The starting design is a 69-residue minibinder that rests one helix and one strand against its target, a bacterial nicotinate-nucleotide diphosphorylase (carboxylating).

Target sequence: MMQSAAMYEQIRSTGLVRRLLELARDEDLGPAHRDLTSELFCEGGATVRCAVVARHDCVVCGLGAGADVIEVFGCQDDVHWTAMARDGDSVRRGEHVALIEGLRRGVLGVERTLLNLVGRLSGVATQTSRYLDAMGPGVRSVLCDTRKTTPGMRVLEKYAVVCGGGVSHRMGLYDAVLVKDNHLAGVPLEALAERIEQMARRARAEPGCAFVEVEVDGPAQFERLCEVGPGLVQIALLDNFAVADLRAAVEMRDRRCPGLLIEASGGVKLQTIRAVAQTGVDRISVGALTHSAVSADFGLDAL

Starting binder sequence: MKRPMKLLESDQKAVAFLIAQLGNGRQVTSMAKVTDMDTGEKYLAPLNIAKDEDGNVTLELDQDRLEKL

Folding the sequences together gives this model.
């Protein structure tokens, strides 16, 4: 598995992380970039050493961004960040995960943005770890994120899912074609396989298309999908299938189109994910890894 | 003997992605875009990506089913 530092660098290179951090800076400091409280009440030159401390057990994520926050806030010459854990580590309550030190006004100026980011991303990573644990051993399924992410934070939340042990789709939604069930609406079942094949061939011929995924709404459409020529469709997304229907689809796939991956999606909960994984589906996508994750609680303690 | 074929860069990345999606003992087939290294011609051809129970990956391109792009 790729190290978290290399994964963070990939999302940093998009430029989207920086734009988000600039927004956070502007929220805290306004367009003039002023921290009036610190200007009025902090002694000039006073320094501080603080630890970022986990307030409960969690999987930490966001430490890779600490230096970027400091740079965006413009205090990189006066404030220094040292990670004491790696993104993806399990940490316990009271554990020091990073050191931030330097001019007090700089440390206090970045504090809320740092803690918000680490708390949010750690919440997503922790949620992912919990779902993975509930999936349990002896299954072939991988746990995937979805597009149901916090506006503006998708690249970071997908990074956090990977830090929690999940697998992310590439961020390039434009390098995969997803044929939704509504694109197939009105196509009779007898014509469905031919229509899917035509669409998949056109998509696969495009230089930027990396793979084709097709969403089906029930077993009848899935059966027709199995009639499409091999390799044209890589992933079948089975939206809101009952466990028995997932199992039947896997059995049919094994007989008729063994080169097709099956993804289960829709309504998957901690209590049900084990049963879904035991059907033999290859991928399980869970929106709750992101949209329902509770932020973890971190604080800044003077040393 | 099969012709020397090279995956387009986007398909190299897609293969890495698909391997990551693949559990042990599973396989996926993708109509991959390839370039004939001798002629420069581009084709679509079935590529099978399989992962055994130990996590070892094998790739097999079916050159009997090249489709010219």
């Amino acid at each position: 598995m790729m190290q978290s530092a290399a994964m963070y660098e990939q999302i940093r290179s998009t430029g989207l992380v920086r734009r988000l951090l600039e927004l956070a800076r502007d929220e805290d400091l306004g367009p003039a970039h002023r921290d009036l409280t610190s200007e009025l009440f902090c002694e000039g030159g006073a320094t501080v050493r603080c630890a970022v401390v986990a307030r409960h057990d969690c999987v930490v994520c966001g430490l890779g961004a600490g230096a970027d926050v400091i740079e965006v806030f413009g205090c990189q010459d006066d404030v220094h960040w040292t990670a004491m854990a790696r993104d993806g580590d399990s940490v316990r309550r009271g554990e020091h995960v990073a050191l931030i030190e330097g001019l007090r006004r700089g440390v206090l100026g970045v504090e809320r943005t740092l803690l918000n980011l680490v708390g949010r991303l750690s919440g997503v990573a922790t949620q992912t770890s919990r779902y993975l644990d509930a999936m349990g051993p002896g299954v072939r399924s991988v746990l995937c994120d979805t597009r149901k992410t916090t506006p503006g934070m998708r690249v970071l939340e997908k990074y956090a899912v990977v830090c929690g042990g999940g697998v992310s789709h590439r961020m390039g939604l434009y390098d995969a074609v997803l044929v939704k069930d509504n694109h197939l609406a009105g196509v009779p079942l007898e014509a469905l396989a031919e229509r899917i094949e035509q669409m998949a061939r056109r998509a696969r011929a495009e230089p930027g298309c990396a793979f084709v995924e097709v969403e089906v709404d029930g077993p009848a459409q899935f059966e027709r999908l199995c009639e499409v020529g091999p390799g044209l469709v890589q992933i079948a997304l089975l939206d809101n299938f009952a466990v028995a229907d997932l199992r039947a689809a896997v059995e049919m796939r094994d007989r008729r189109c063994p080169g097709l991956l099956i993804e289960a999606s829709g309504g998957v909960k901690l209590q049900t994910i084990r049963a879904v994984a035991q059907t033999g589906v290859d991928r399980i996508s869970v929106g709750a890894l992101t949209h329902s994750a509770v932020s973890a609680d971190f604080g800044l303690d003077a040393l | 003997m099969k012709r020397p074929m090279k995956l387009l860069e986007s398909d190299q990345k897609a293969v890495a992605f698909l391997i990551a999606q693949l559990g042990n003992g599973r396989q996926v087939t993708s109509m991959a875009k390839v370039t004939d290294m001798d002629t420069g011609e581009k084709y679509l051809a079935p590529l099978n990506i399989a992962k055994d129970e130990d996590g070892n990956v094998t790739l097999e391109l079916d050159q009997d089913r090249l489709e010219k792009l």

The binder's helix lies along target Ala210, Phe211 and Arg283. Its strand makes backbone hydrogen bonds to target Arg204, Gly231, Gln234 and Gly259, and salt bridges reach target Arg140, Arg201, Arg204 and Asp282. All structures and effects on binding here are computed from a model's assessment of the interface, not measured. Each round mutates the current lead, the best binder so far.

Round 1 tests Asp11Gln with Arg26Trp. Of the two designs, the current lead is predicted to be by far the better binder. Helix residue Asp11 forms a salt bridge with target Arg204, and strand residue Arg26 forms one with target Asp282. Both replacements are uncharged, which may explain why the variant finds no reliable placement on the target.

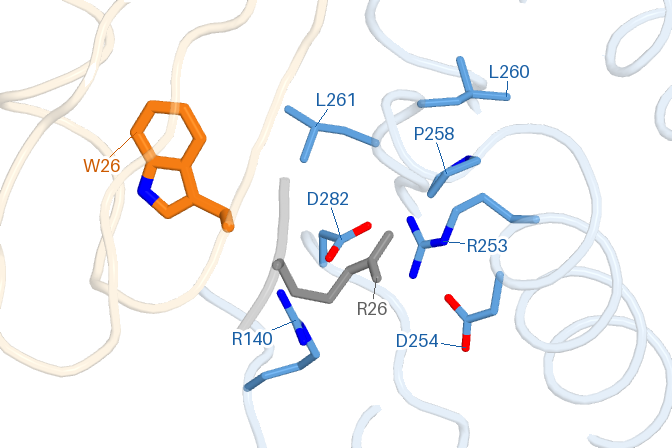
Arg26Trp near target Arg140, Arg253 and Asp282, with the old side chain gray, the new one orange and target residues blue. These views use one predicted model apiece and draw its polar contacts as dashes; the text follows the consensus of the predictions, so the two can differ.

Carrying Gln27Lys and Ser30Leu in round 2, the binder is expected to attach more firmly. Both lie on the strand. Lys27 rests on target Pro258 as glutamine did, while Leu30 trades serine's hydrogen bond to target Arg204 for packing against Arg204 and Gln234. Leucine may suit the hydrocarbon stems of these polar residues, though neither mutation is tested alone. This variant becomes the current lead.

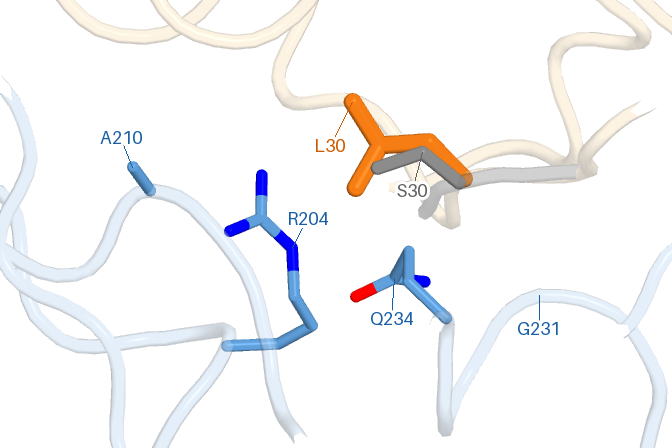
Ser30Leu beside target Arg204 and Gln234.

Introduce Leu18Ala and Gln21Met into the helix in round 3, and the prediction is a decline in binding. Alanine is too short to keep leucine's contact with target Gln234. Methionine gives up glutamine's hydrogen bond and packing with target Arg283, settling on Phe211 and Ile235 instead. Either change could be responsible.

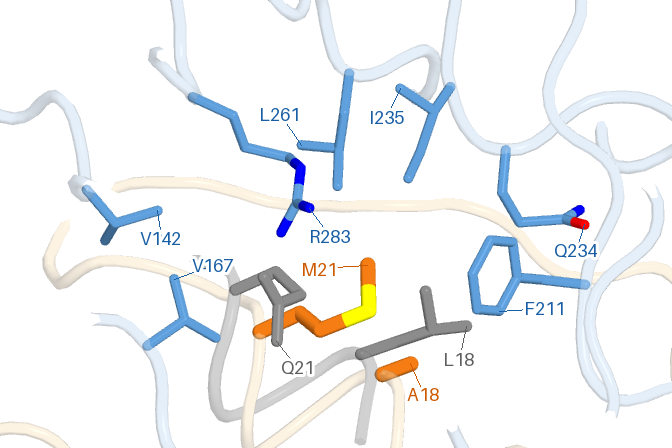
Gln21Met and Leu18Ala among target Phe211, Gln234, Ile235 and Arg283.

Round 4 pairs Lys33Leu with Glu67Asp, and the current lead is the better predicted binder by a wide margin. Despite the like charge of target Arg204 nearby, strand residue Lys33 hydrogen-bonds to the backbone of target Glu206 and Cys209, which leucine's side chain cannot do. In a binder loop, Asp67 keeps glutamate's charge but loses its salt bridge to target Arg201, probably for lack of reach.

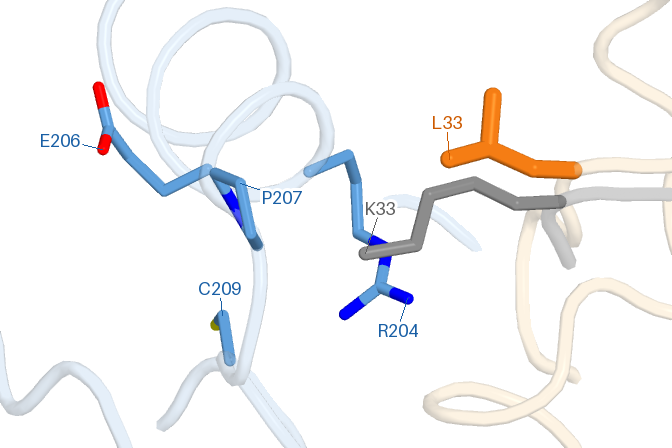
Lys33Leu near target Arg204, Glu206 and Cys209.

With Lys13Asn and Arg65Gln in round 5, the binder should, by prediction, hold about as firmly as before. Helix position 13 has no lasting target contact with either residue, and loop residue Arg65 only grazes target Pro230, so little is lost. The lead stays.

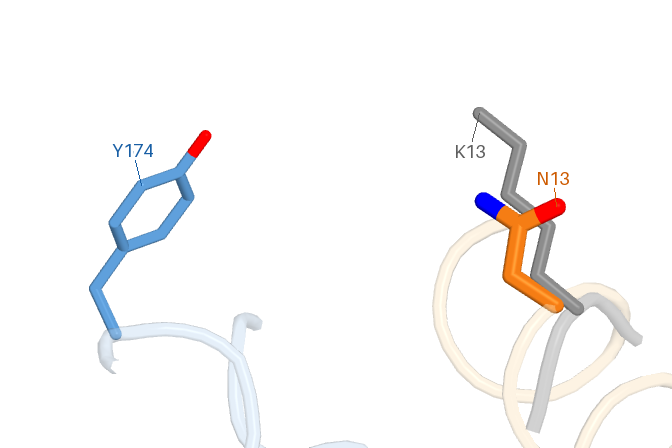
Lys13Asn with target Tyr174.

Round 6 brings Val28Glu and Glu67Gln, and with them a steep decline in predicted binding. The variant cannot be placed with confidence. Strand residue Val28 normally nestles against target Gln234 and Leu261, where burying a charge is likely costly, and Gln67 lacks the charge for a salt bridge to target Arg201.

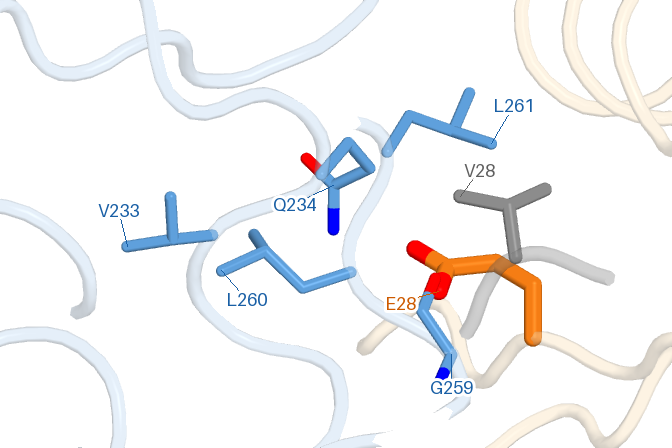
Val28Glu beside target Gln234 and Leu261.

Between the current lead and round 7's Lys13Arg and Phe17Glu variant, neither is predicted to bind clearly better. Position 13 again makes no stable contact. Glu17 largely loses phenylalanine's packing on target Phe211, but binder Leu18 now touches that ring and may compensate. The lead is unchanged.

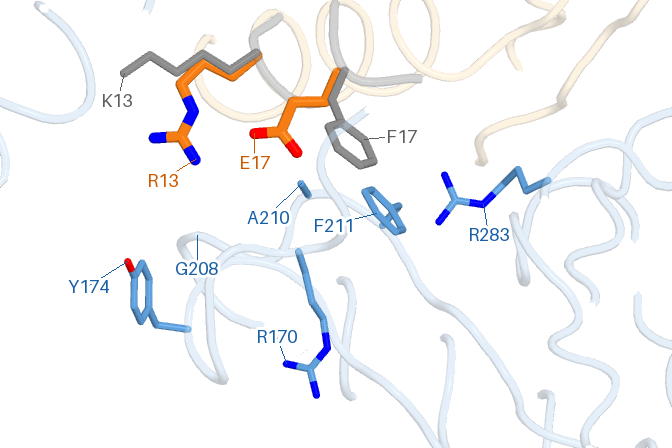
Phe17Glu and Lys13Arg near target Tyr174, Ala210 and Phe211.

Carrying Gln21His and Leu30Asp in round 8, the binder is expected to attach far less firmly. His21 keeps a hydrogen bond to target Arg283 and adds contacts with Val167 and Ser168. Asp30 replaces leucine's packing with a salt bridge to target Arg204 and a hydrogen bond to Gln234. These contacts look favorable and do not explain the result, although stripping water from aspartate may cost more than they repay.

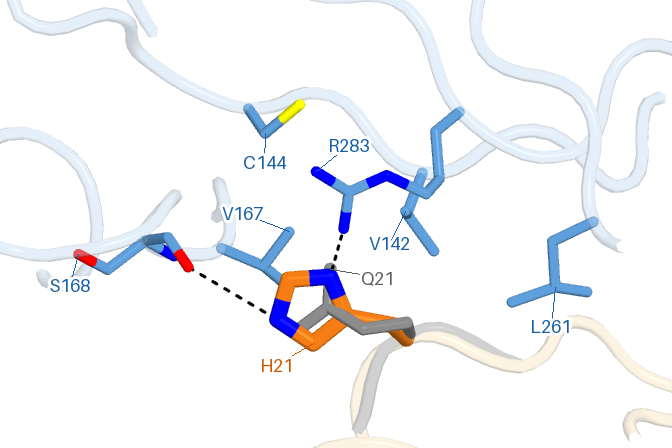
Gln21His among target Val167, Ser168 and Arg283.

Introduce Ala14Ser and Met31Leu in round 9, and predicted binding hardly shifts. In the helix, Ser14 still packs on target Ala210 and adds a hydrogen bond to its backbone. On the strand, Leu31 reproduces methionine's backbone bonds and its packing on target Gly231 and Leu232. The pair is not carried forward.

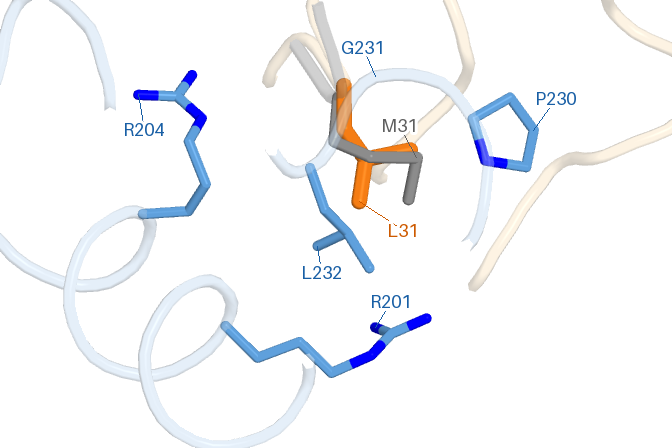
Met31Leu beside target Arg204, Gly231 and Leu232.

Round 10 combines Ala14Asp with Arg65Gln, and the prediction favors the current lead. Asp14 gains a salt bridge to target Arg204, but binder Leu30 loses its packing on target Gln234. Since Arg65Gln was tolerated in round 5, aspartate is the likelier cause, perhaps fitting poorly where alanine sits snugly against target Ala210.

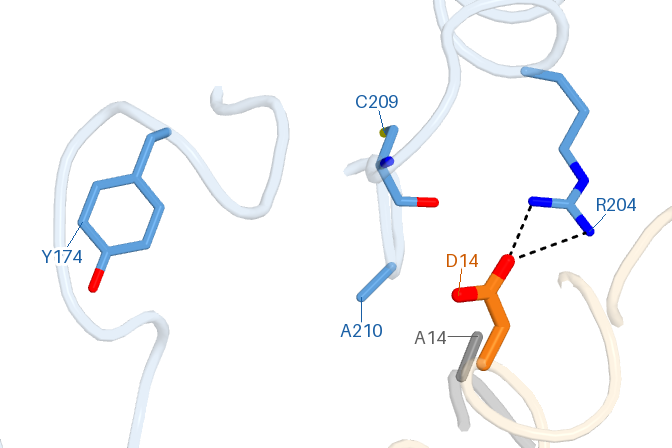
Ala14Asp near target Arg204 and Ala210.

With Phe17Tyr and Arg26Tyr in round 11, the modelled attachment is much weaker. Tyr17 keeps contact with target Phe211 and adds His169. Tyr26 lies against target Arg140 and Asp282 but cannot form arginine's salt bridge. Position 17 tolerated even glutamate, so suspicion falls on position 26, as round 1 also suggests.

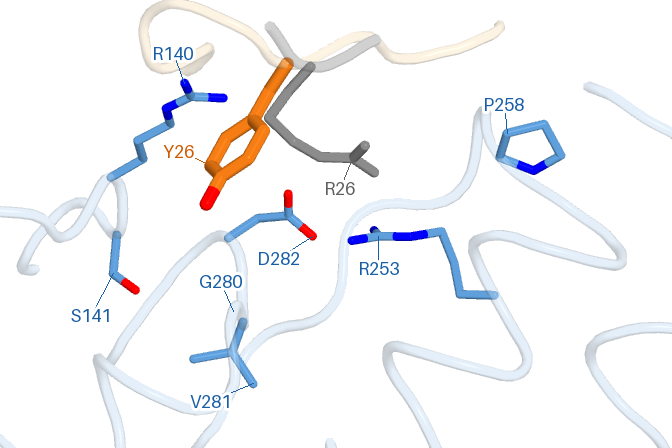
Arg26Tyr among target Arg140, Arg253 and Asp282.

Round 12 introduces Phe17Met and Gln21Tyr, with no real shift in predicted binding. Met17 touches target His169 and Phe211. Tyr21 loses the hydrogen bond to target Arg283 but spreads across Val167, His169, Phe211, Ile235 and Arg283, so broader packing may offset the loss. The lead is retained.

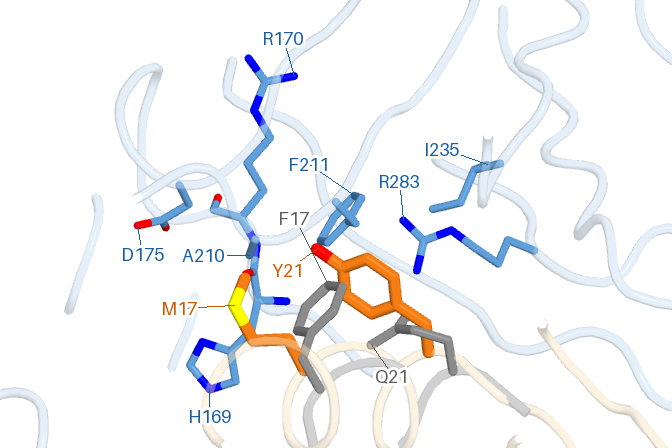
Gln21Tyr and Phe17Met among target His169, Phe211, Ile235 and Arg283.

Of the current lead and round 13's Gln21Trp and Thr29Val variant, the lead is predicted to bind better. Val29 preserves threonine's packing on target Gly231 and the strand's backbone bonds. Trp21 packs on target Val167, Ile235 and Arg283 without glutamine's hydrogen bond. Tyrosine managed without that bond, so tryptophan's bulk or shape may be the difficulty.

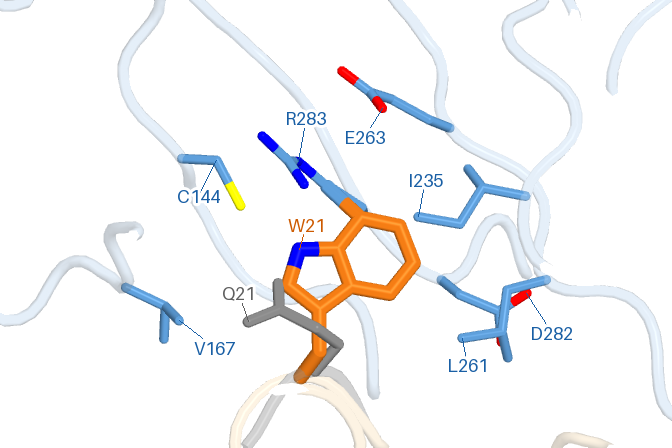
Gln21Trp beside target Val167, Ile235 and Arg283.

Carrying Ala14Ser and Ala20Pro in round 14, the binder is expected to attach more firmly. Ser14 again bonds to the backbone of target Ala210, while Pro20, like alanine, only skims target Val142 and Val167. Binder Phe17, Leu18 and Leu22 gain packing on target Ala210, Phe211 and Leu261, respectively. Serine brought no gain alongside Met31Leu, so proline may contribute by subtly reshaping the helix, though this is not isolated. The variant becomes the current lead.

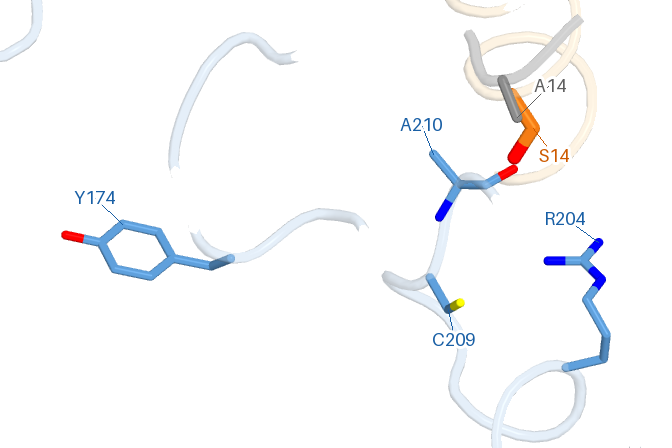
Ala14Ser near target Arg204 and Ala210.

Introduce Asp11Glu and Thr29Val in round 15, and predicted binding stays about level, leaving the lead in place. Glu11 maintains the salt bridge to target Arg204. Val29, similar in shape to threonine, keeps the packing on target Gly231 and Gly259 and the backbone bonds, suggesting that the hydroxyl is dispensable.

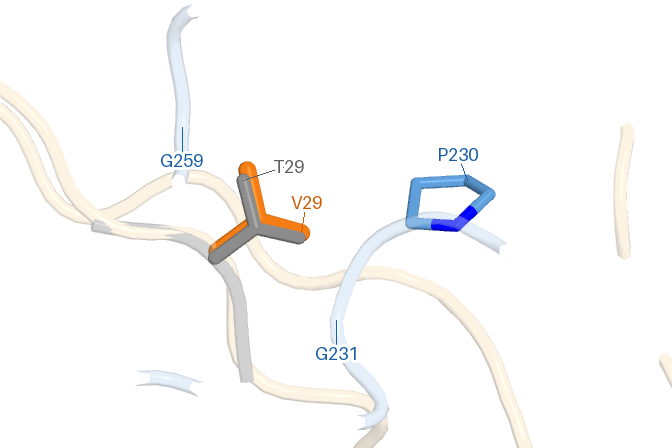
Thr29Val beside target Pro230, Gly231 and Gly259.

Round 16 tests Pro20Met with Glu67Val, and the current lead is the better predicted binder. Met20 scarcely reaches target Val167, and Val67 abandons the salt bridge to target Arg201. Every replacement of Glu67 accompanies a decline, pointing to that bridge, although losing proline may also matter.

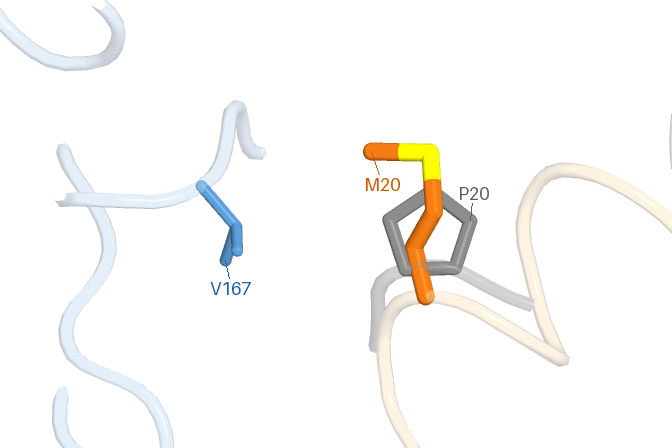
Pro20Met near target Val167.

The best design overall is that of round 14, carrying Ala14Ser, Ala20Pro, Gln27Lys and Ser30Leu. It has a confidently modelled interface and is predicted to bind far better than the starting design.

Final binder sequence: MKRPMKLLESDQKSVAFLIPQLGNGRKVTLMAKVTDMDTGEKYLAPLNIAKDEDGNVTLELDQDRLEKL

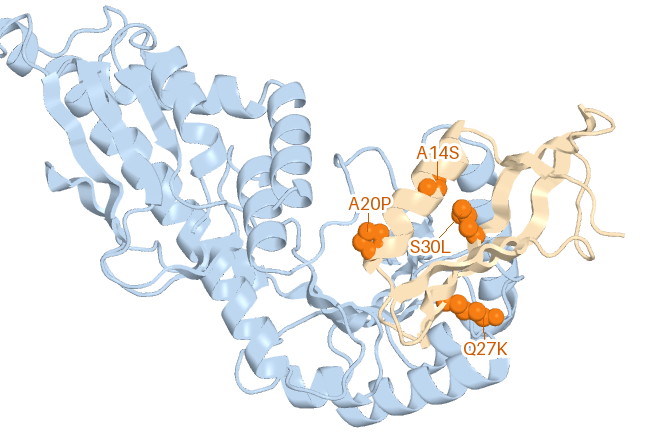
The final complex, with the target pale blue, the binder pale orange and side chains that differ from the start as orange spheres.

For this target, the predictions favor a backbone-bonded strand with nonpolar side chains at binder positions 28, 30 and 31, covering target Leu261, Gln234, Leu232 and the stem of Arg204. Around it, they favor an acid at binder position 11 for target Arg204, Arg26 for target Asp282, Glu67 for target Arg201, and Lys33 for the target backbone. The helix does best with a small residue at 14, leucine at 18, proline at 20, and glutamine or tyrosine at 21, while positions 13, 17 and 65 appear permissive. Because mutations come in pairs, these assignments remain inferences. The predictions disfavor aromatic rings in place of Arg26, shortening or neutralizing Glu67, and acids at the packed positions 14, 28 and 30, even where a new salt bridge forms.